# Side-chain substitutions in a nanobody designed against a RelE/StbE family toxin

The target was an addiction module toxin of the RelE/StbE family from Lactobacillales.

Target sequence: MKIEATTKFLKAAKKLKKKHYNIGKLSDAIQAIVDDDHGKLQGMKHHKLKGIWSGFDEIHIESNWLLIYYIEGDRLKLVLTDTGSHDNLFG

Starting nanobody, numbered sequentially rather than by an antibody scheme: QVQLVESGGGLVQAGGSLRLSCAASGSIDNYLYVGWYRQAPGKQRELVAAIDTDDDTNYADSVKGRFTLSRDNAKNTVYLQMNSLKPEDTAVYYCNVLPNPIYWGQGTQVTVSS

Backbone model:
Amino acid sequence: MKIEATTKFLKAAKKLKKKHYNIGKLSDAIQAIVDDDHGKLQGMKHHKLKGIWSGFDEIHIESNWLLIYYIEGDRLKLVLTDTGSHDNLFG
Amino acid sequence: QVQLVESGGGLVQAGGSLRLSCAASGSIDNYLYVGWYRQAPGKQRELVAAIDTDDDTNYADSVKGRFTLSRDNAKNTVYLQMNSLKPEDTAVYYCNVLPNPIYWGQGTQVTVSS
Repeated sequence: MKIEATTKFLKAAKKLKKKHYNIGKLSDAIQAIVDDDHGKLQGMKHHKLKGIWSGFDEIHIESNWLLIYYIEGDRLKLVLTDTGSHDNLFG
Repeated sequence: QVQLVESGGGLVQAGGSLRLSCAASGSIDNYLYVGWYRQAPGKQRELVAAIDTDDDTNYADSVKGRFTLSRDNAKNTVYLQMNSLKPEDTAVYYCNVLPNPIYWGQGTQVTVSS
């Protein structure tokens, strides 16, 4: 599986790294997606998004830390990561 | 796609030093960091040190003050200088980039004897 990331994802992840969030957890979450590890993904509250975000997936790296992605064929697209409420992320 | 090759592991007595190298065999674009990870037998792989595109470094608490990352852009290589080694540092050490964790190399074995 080939992994790609948006500029928005990379900028957000860099900010979290500079704030001393545990970026090892981000790496673990991405690995779980790549491995299609249903147990780990369920533990991270995996669900498919609806509405204008239809086609995207969401997991929680921590209770307040989201990862938004989608899979297209053999490609994993990392779209967004951030901390905060769903209202701030989805408007 | 980049290939990363780890080297520099070995057997060393406690208190000793080793320098690990992570050489990239291609262009590394659009990444967050190059990280060193380690995995001891029966344990999960853990991130011990990371250096991002701004040369900002992060270290696990267990290695802080003893391990130092550096980069040589001319050689496309990241180094992990490991000082004051302890038996609990014994592990296979891997380097990888985020967001590309799927391509783990063979790693390099570090063994620290008491």

All structures were computed, and the effect of each swap was inferred from predictions rather than measured.

## 1. Asn58Ala

The CDR2 swap Asn58Ala was predicted to be deleterious relative to the starting design, which served as the first template. Asn58 had lain against target Lys17 and formed a hydrogen bond with it. Alanine has neither the reach nor the amide for this, which may explain why the variant could not be placed reliably on the target.

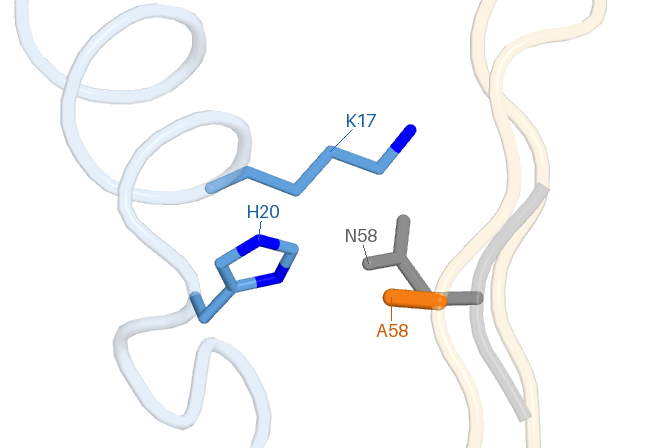
Asn58Ala beside target Lys17 and His20, with the old side chain in gray, the new one in orange and target residues in blue. Throughout, dashed lines are the polar contacts of just the one model drawn; the description keeps to bonds found in a majority of the models.

## 2. Pro99Thr

With Pro99Thr in CDR3, the variant ranked lower. The proline had rested against target Ile3 and Leu78, both hydrophobic strand residues, whereas threonine yielded no trustworthy arrangement of the complex. Adding a hydroxyl at this nonpolar site, or losing the ring that restrains the loop, could have been responsible.

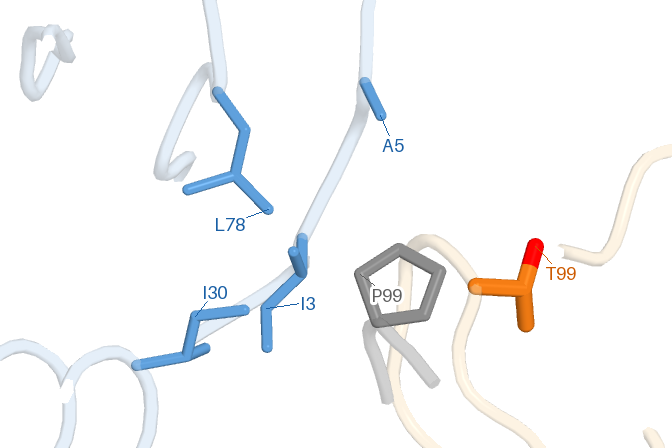
Pro99Thr laid onto the template's pose, with target Ile3, Ala5, Ile30 and Leu78.

## 3. Leu98Lys

Leu98Lys, also in CDR3, was predicted to be deleterious. Leu98 had fitted against Leu26, Ser27 and Ile30 on a target helix, but the variant's position on the target was uncertain. A charged amine is probably a poor substitute for a branched hydrocarbon on this largely nonpolar surface.

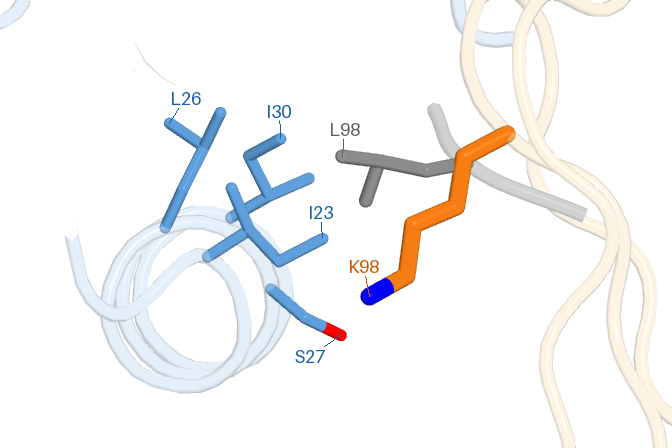
Leu98Lys superimposed on the template's pose, near target Ile23, Leu26, Ser27 and Ile30.

## 4. Leu32Val

The CDR1 variant Leu32Val ranked much higher and became the template. Valine kept leucine's contacts with target Ala13 and Lys14 and also met Leu10 of the same helix. Binder Tyr37, Asp52 and Asp54 gained packing against target Ser27, Lys14 and Lys18, respectively, although binder Leu98 lost touch with target Ile30. The shorter side chain may have allowed CDR1 and CDR2 to settle more snugly against the helix.

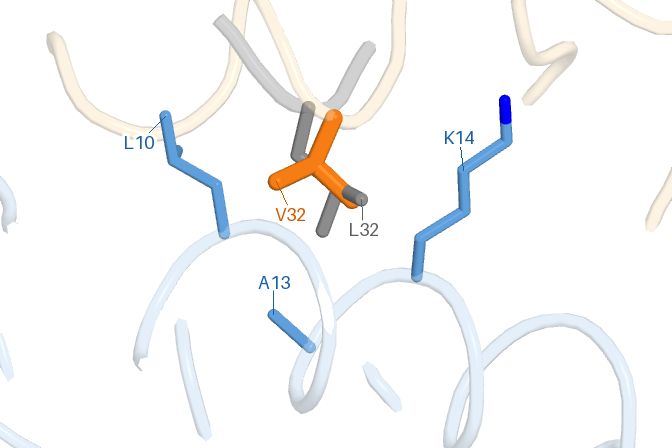
Leu32Val against target Leu10, Ala13 and Lys14.

## 5. Ile51Val

Shortening a CDR2 side chain through Ile51Val lowered the ranking. Both residues only grazed target Lys17, so any effect was probably indirect. Binder Asp56 gained a salt bridge to target Lys18, but binder Tyr37 and Pro99 lost their packing against target Ser27 and Ile3, respectively.

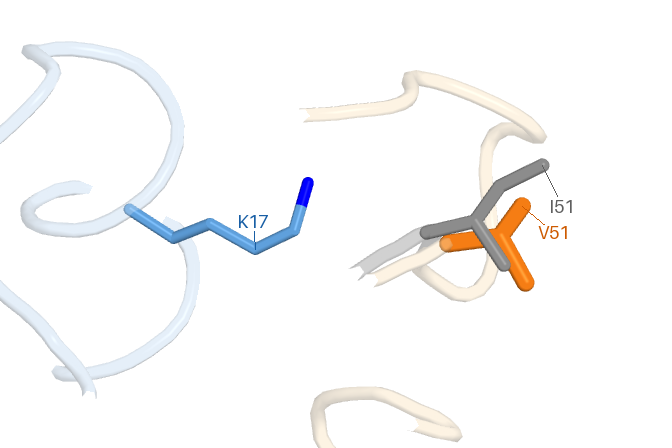
Ile51Val near target Lys17.

## 6. Tyr33Phe

Tyr33Phe in CDR1 was predicted to be beneficial and was carried into the template. Either ring lay against target Lys17 and Ile23. The tyrosine hydroxyl had no evident bonding partner on the target, so a purely nonpolar ring may have better suited the isoleucine and the hydrocarbon stem of the lysine. Binder Asp56 also formed a salt bridge with target Lys18, and binder Leu98 regained target Ile30.

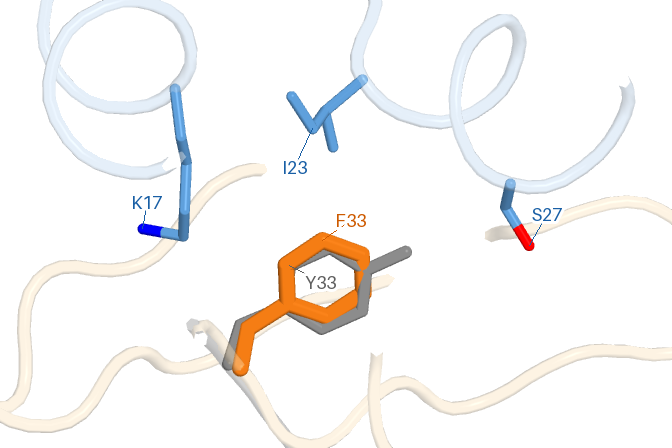
Tyr33Phe with target Lys17, Ile23 and Ser27.

## 7. Asn30Asp

Introducing a negative charge into CDR1 through Asn30Asp gave a lower-ranking variant. Asparagine and aspartate alike made only marginal contact with target Leu10, and the contacts did not explain the decline.

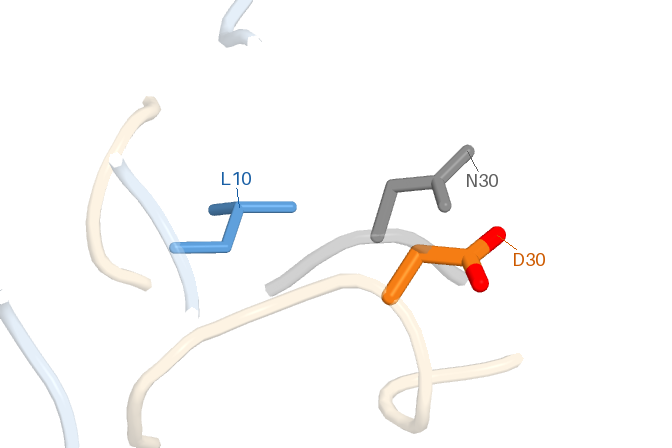
Asn30Asp near target Leu10.

## 8. Pro101Leu

The CDR3 swap Pro101Leu was predicted to be strongly beneficial, and this variant became the template. Proline had touched target Ile3, whereas leucine lay against Ser27 and Ile30 of the target helix and made a backbone hydrogen bond to its Gln31. The neighbouring binder residue, Ile102, picked up target Lys2 and Ile3. Removing the proline ring plausibly freed the loop to engage helix and strand together, while leucine supplied a well-sized hydrophobic surface.

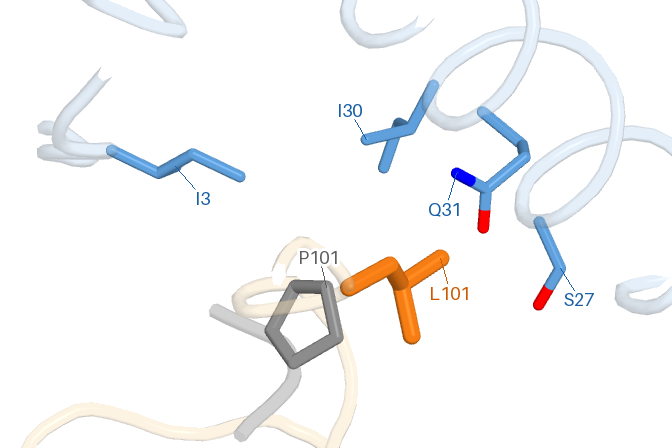
Pro101Leu among target Ile3, Ser27, Ile30 and Gln31.

## 9. Leu101Phe

Enlarging the same residue with Leu101Phe produced a variant that ranked far lower. Phenylalanine preserved both the packing against target Ser27 and Ile30 and the backbone hydrogen bond to target Gln31, so the contacts left the drop unexplained. A broad, rigid ring may simply have fitted the space less well than leucine.

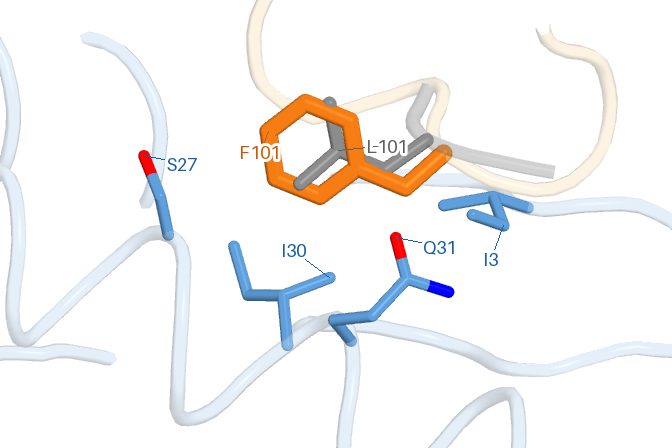
Leu101Phe alongside target Ile3, Ser27, Ile30 and Gln31.

## 10. Asn30Ile

Asn30Ile in CDR1 was predicted to be deleterious. Although hydrophobic, the isoleucine remained at the fringe of target Leu10, as asparagine had. Since a charged and a nonpolar replacement both ranked lower without changing the contacts, asparagine may have mattered mainly to the shape of the binder's loop.

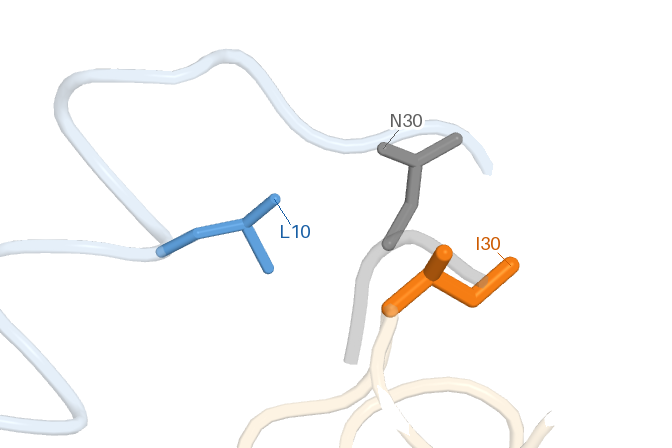
Asn30Ile beside target Leu10.

## 11. Asn58Tyr

The variant carrying Asn58Tyr in CDR2 ranked below the template. Asn58 had lain against target Lys17 and formed hydrogen bonds with that residue, including its backbone, and with target His20. Tyrosine gave up these bonds, instead resting against target Lys17 and Ile23 and hydrogen bonding to target Asn22. Binder Asp56 also lost its salt bridge to target Lys18. The new contacts apparently did not compensate for the network built around the small amide.

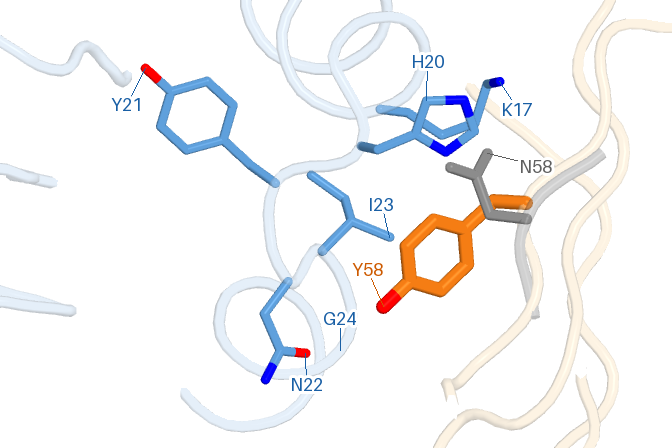
Asn58Tyr with target Lys17, His20, Asn22 and Ile23.

## 12. Asp52Arg

Reversing a charge in CDR2 with Asp52Arg was predicted to be strongly deleterious. Asp52 had nestled against target Lys17 and formed salt bridges to it and to target Lys18. With arginine, no credible placement of the binder emerged. The swap removed a counter-charge for these lysines and put a bulky cation in its place, which they probably repelled.

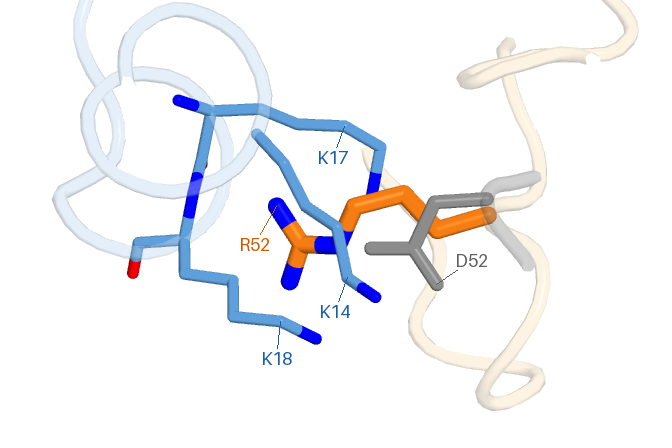
Asp52Arg laid onto the template's pose, facing target Lys14, Lys17 and Lys18.

## 13. Tyr31Trp

Tyr31Trp in CDR1 ranked lower. The larger ring, like tyrosine, only brushed target Leu10, although binder Asn30 moved into closer contact with that residue. The added bulk thus made no substantial contact of its own, and the reason for the decline was not apparent.

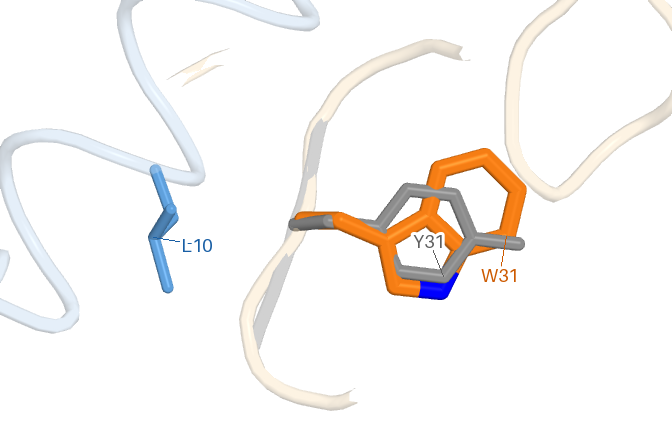
Tyr31Trp near target Leu10.

## 14. Leu98Tyr

The ranking fell sharply with Leu98Tyr in CDR3. Leucine's fit against target Leu26, Ser27 and Ile30 gave way to a complex that could not be modelled with confidence. Tyrosine is larger and has a polar tip, and together with the lysine variant this result suggested that the site preferred a compact, nonpolar side chain.

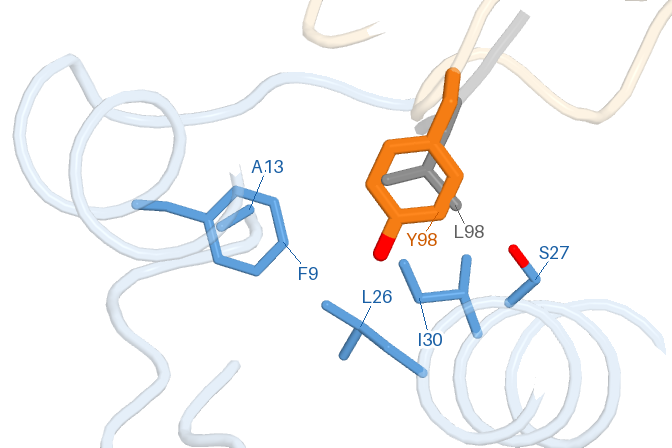
Leu98Tyr among target Phe9, Ala13, Leu26, Ser27 and Ile30.

## 15. Ile102Pro

A proline introduced into CDR3 by Ile102Pro was predicted to be deleterious. Isoleucine had spanned target Met1, Lys2, Ile3 and Val34, of which proline retained only Ile3. Binder Leu101 also lost its backbone hydrogen bond to target Gln31. The ring probably both shortened the side chain's reach and altered the adjacent backbone.

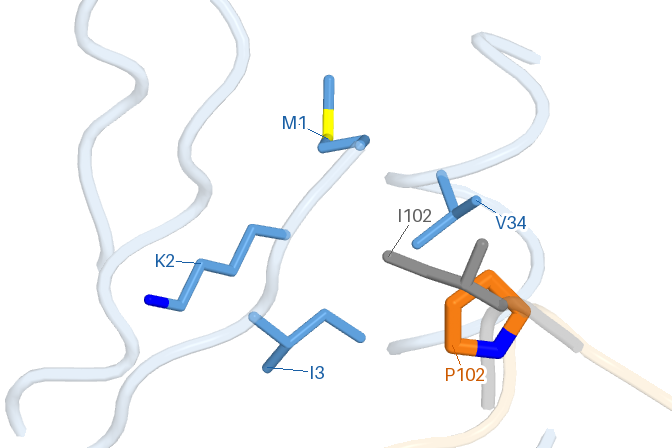
Ile102Pro with target Met1, Lys2, Ile3 and Val34.

## 16. Asp52His

Asp52His in CDR2 ranked far below the template. Histidine still touched target Lys17 but lacked aspartate's salt bridges to it and to target Lys18. Binder Asp54 and Asp56 gained a salt bridge and a packing contact, respectively, with target Lys17. However, binder Val32 and Phe33 lost their packing against target Leu10 and Lys17, and binder Thr53 lost its hydrogen bond to target Lys14. Since a largely neutral residue also fared poorly, repulsion was probably not the whole explanation for arginine, and the small carboxylate itself appeared important.

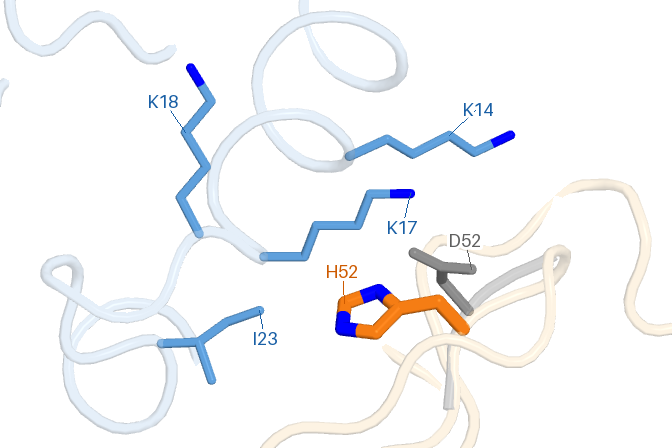
Asp52His facing target Lys14, Lys17, Lys18 and Ile23.

## 17. Leu98Pro

The prediction for Leu98Pro in CDR3 was strongly deleterious. No dependable binding arrangement was found once the leucine that met target Leu26, Ser27 and Ile30 had been replaced. Proline is compact and nonpolar, so those properties alone seemed insufficient. It probably lacked leucine's reach and, next to binder Pro99, may have over-constrained the loop.

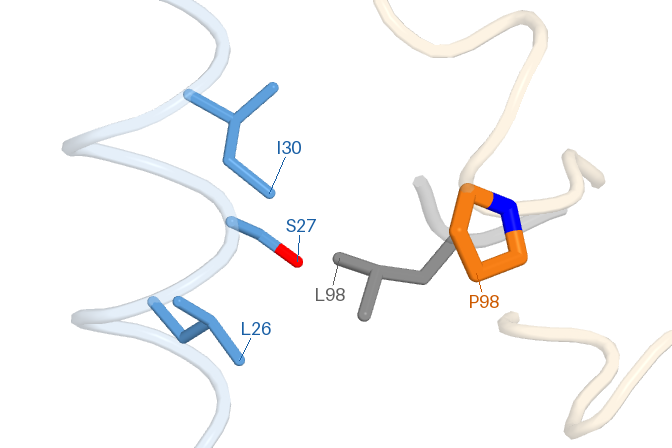
Leu98Pro superimposed on the template's pose, with target Leu26, Ser27 and Ile30.

## 18. Asn58Pro

With Asn58Pro in CDR2, the variant ranked much lower. Proline stayed in contact with target Lys17 but lost asparagine's hydrogen bonds to that residue and to target His20. Salt bridges also disappeared from binder Asp52 and Asp56 to target Lys18, and from binder Asp54 to target Lys14. Like alanine and tyrosine, proline lacked the side-chain amide, and its backbone constraint may additionally have displaced the acidic loop.

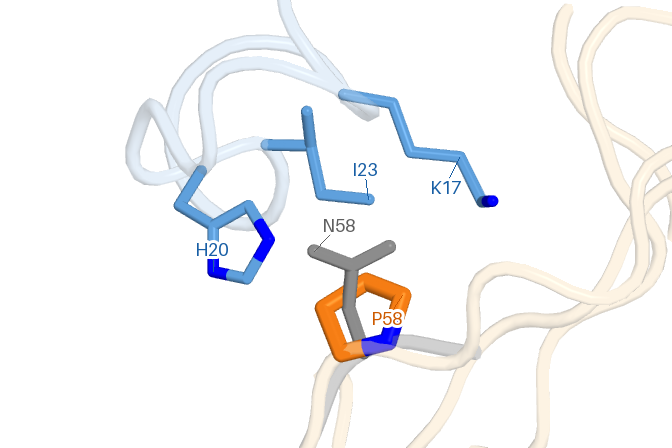
Asn58Pro beside target Lys17, His20 and Ile23.

## 19. Ile102Met

Ile102Met in CDR3 was predicted to be neutral, and the template was retained. Methionine kept isoleucine's contacts with target Met1 and Val34 while giving up those with target Lys2 and Ile3. Because proline had kept only Ile3 and ranked lower, reaching Met1 and Val34 without disturbing the loop may have been what mattered here.

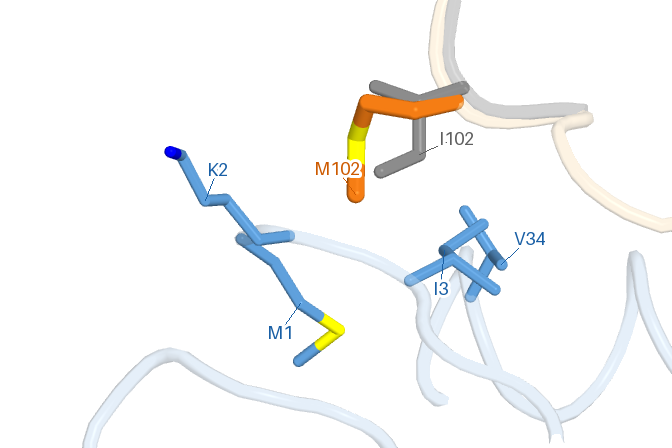
Ile102Met against target Met1, Lys2, Ile3 and Val34.

## The final design and the preferences of the target

The best design was the variant from section 8, which combined Leu32Val, Tyr33Phe and Pro101Leu. It ranked far higher than the starting nanobody, and its interface was predicted with confidence.

Final sequence: QVQLVESGGGLVQAGGSLRLSCAASGSIDNYVFVGWYRQAPGKQRELVAAIDTDDDTNYADSVKGRFTLSRDNAKNTVYLQMNSLKPEDTAVYYCNVLPNLIYWGQGTQVTVSS

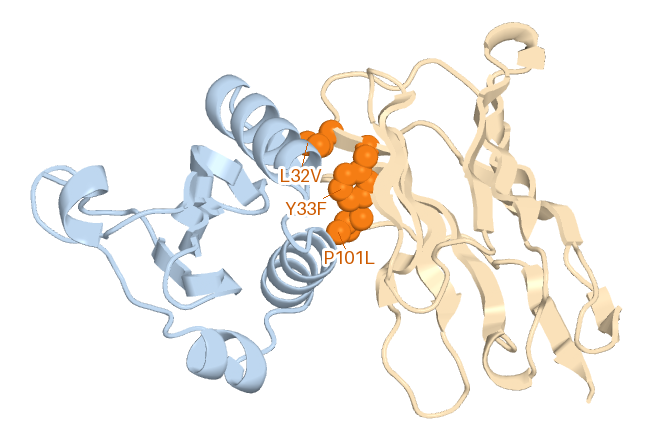
The final complex, with the target in pale blue, the binder in pale orange and the side chains that differ from the start as orange spheres.

Against the target's Lys14, Lys17 and Lys18, the predictions favored a compact, acidic and polar CDR2. Binder Asp52 supplied salt bridges and Asn58 supplied hydrogen bonds extending to target His20, and every replacement tried at either position ranked lower. Binder Thr53, Asp54 and Asp56 completed this network but were not varied. In CDR1, the preference was for a small branched residue, Val32, against target Leu10, Ala13 and Lys14, and for a ring without a hydroxyl, Phe33, against target Lys17 and Ile23.

In CDR3, the predictions favored nonpolar side chains of closely matched size. Leucine suited positions 98 and 101, along the target helix bearing Leu26, Ser27 and Ile30. Proline suited position 99, against target Ile3, Phe9, Leu10 and Leu78, and either isoleucine or methionine served at position 102, near target Met1 and Val34. The framework residues Tyr37, Leu47 and Trp104 also contacted the target but were not tested.

The predictions disfavored losing the acid at binder position 52 or the amide at 58, placing a charge at 98, and using aromatic rings at 98 or 101. Proline, although preferred to threonine at 99, was unfavorable at 58, 98, 101 and 102. Swaps at the marginally contacting binder positions 30, 31 and 51 all ranked lower, so even these peripheral residues were best left as they began.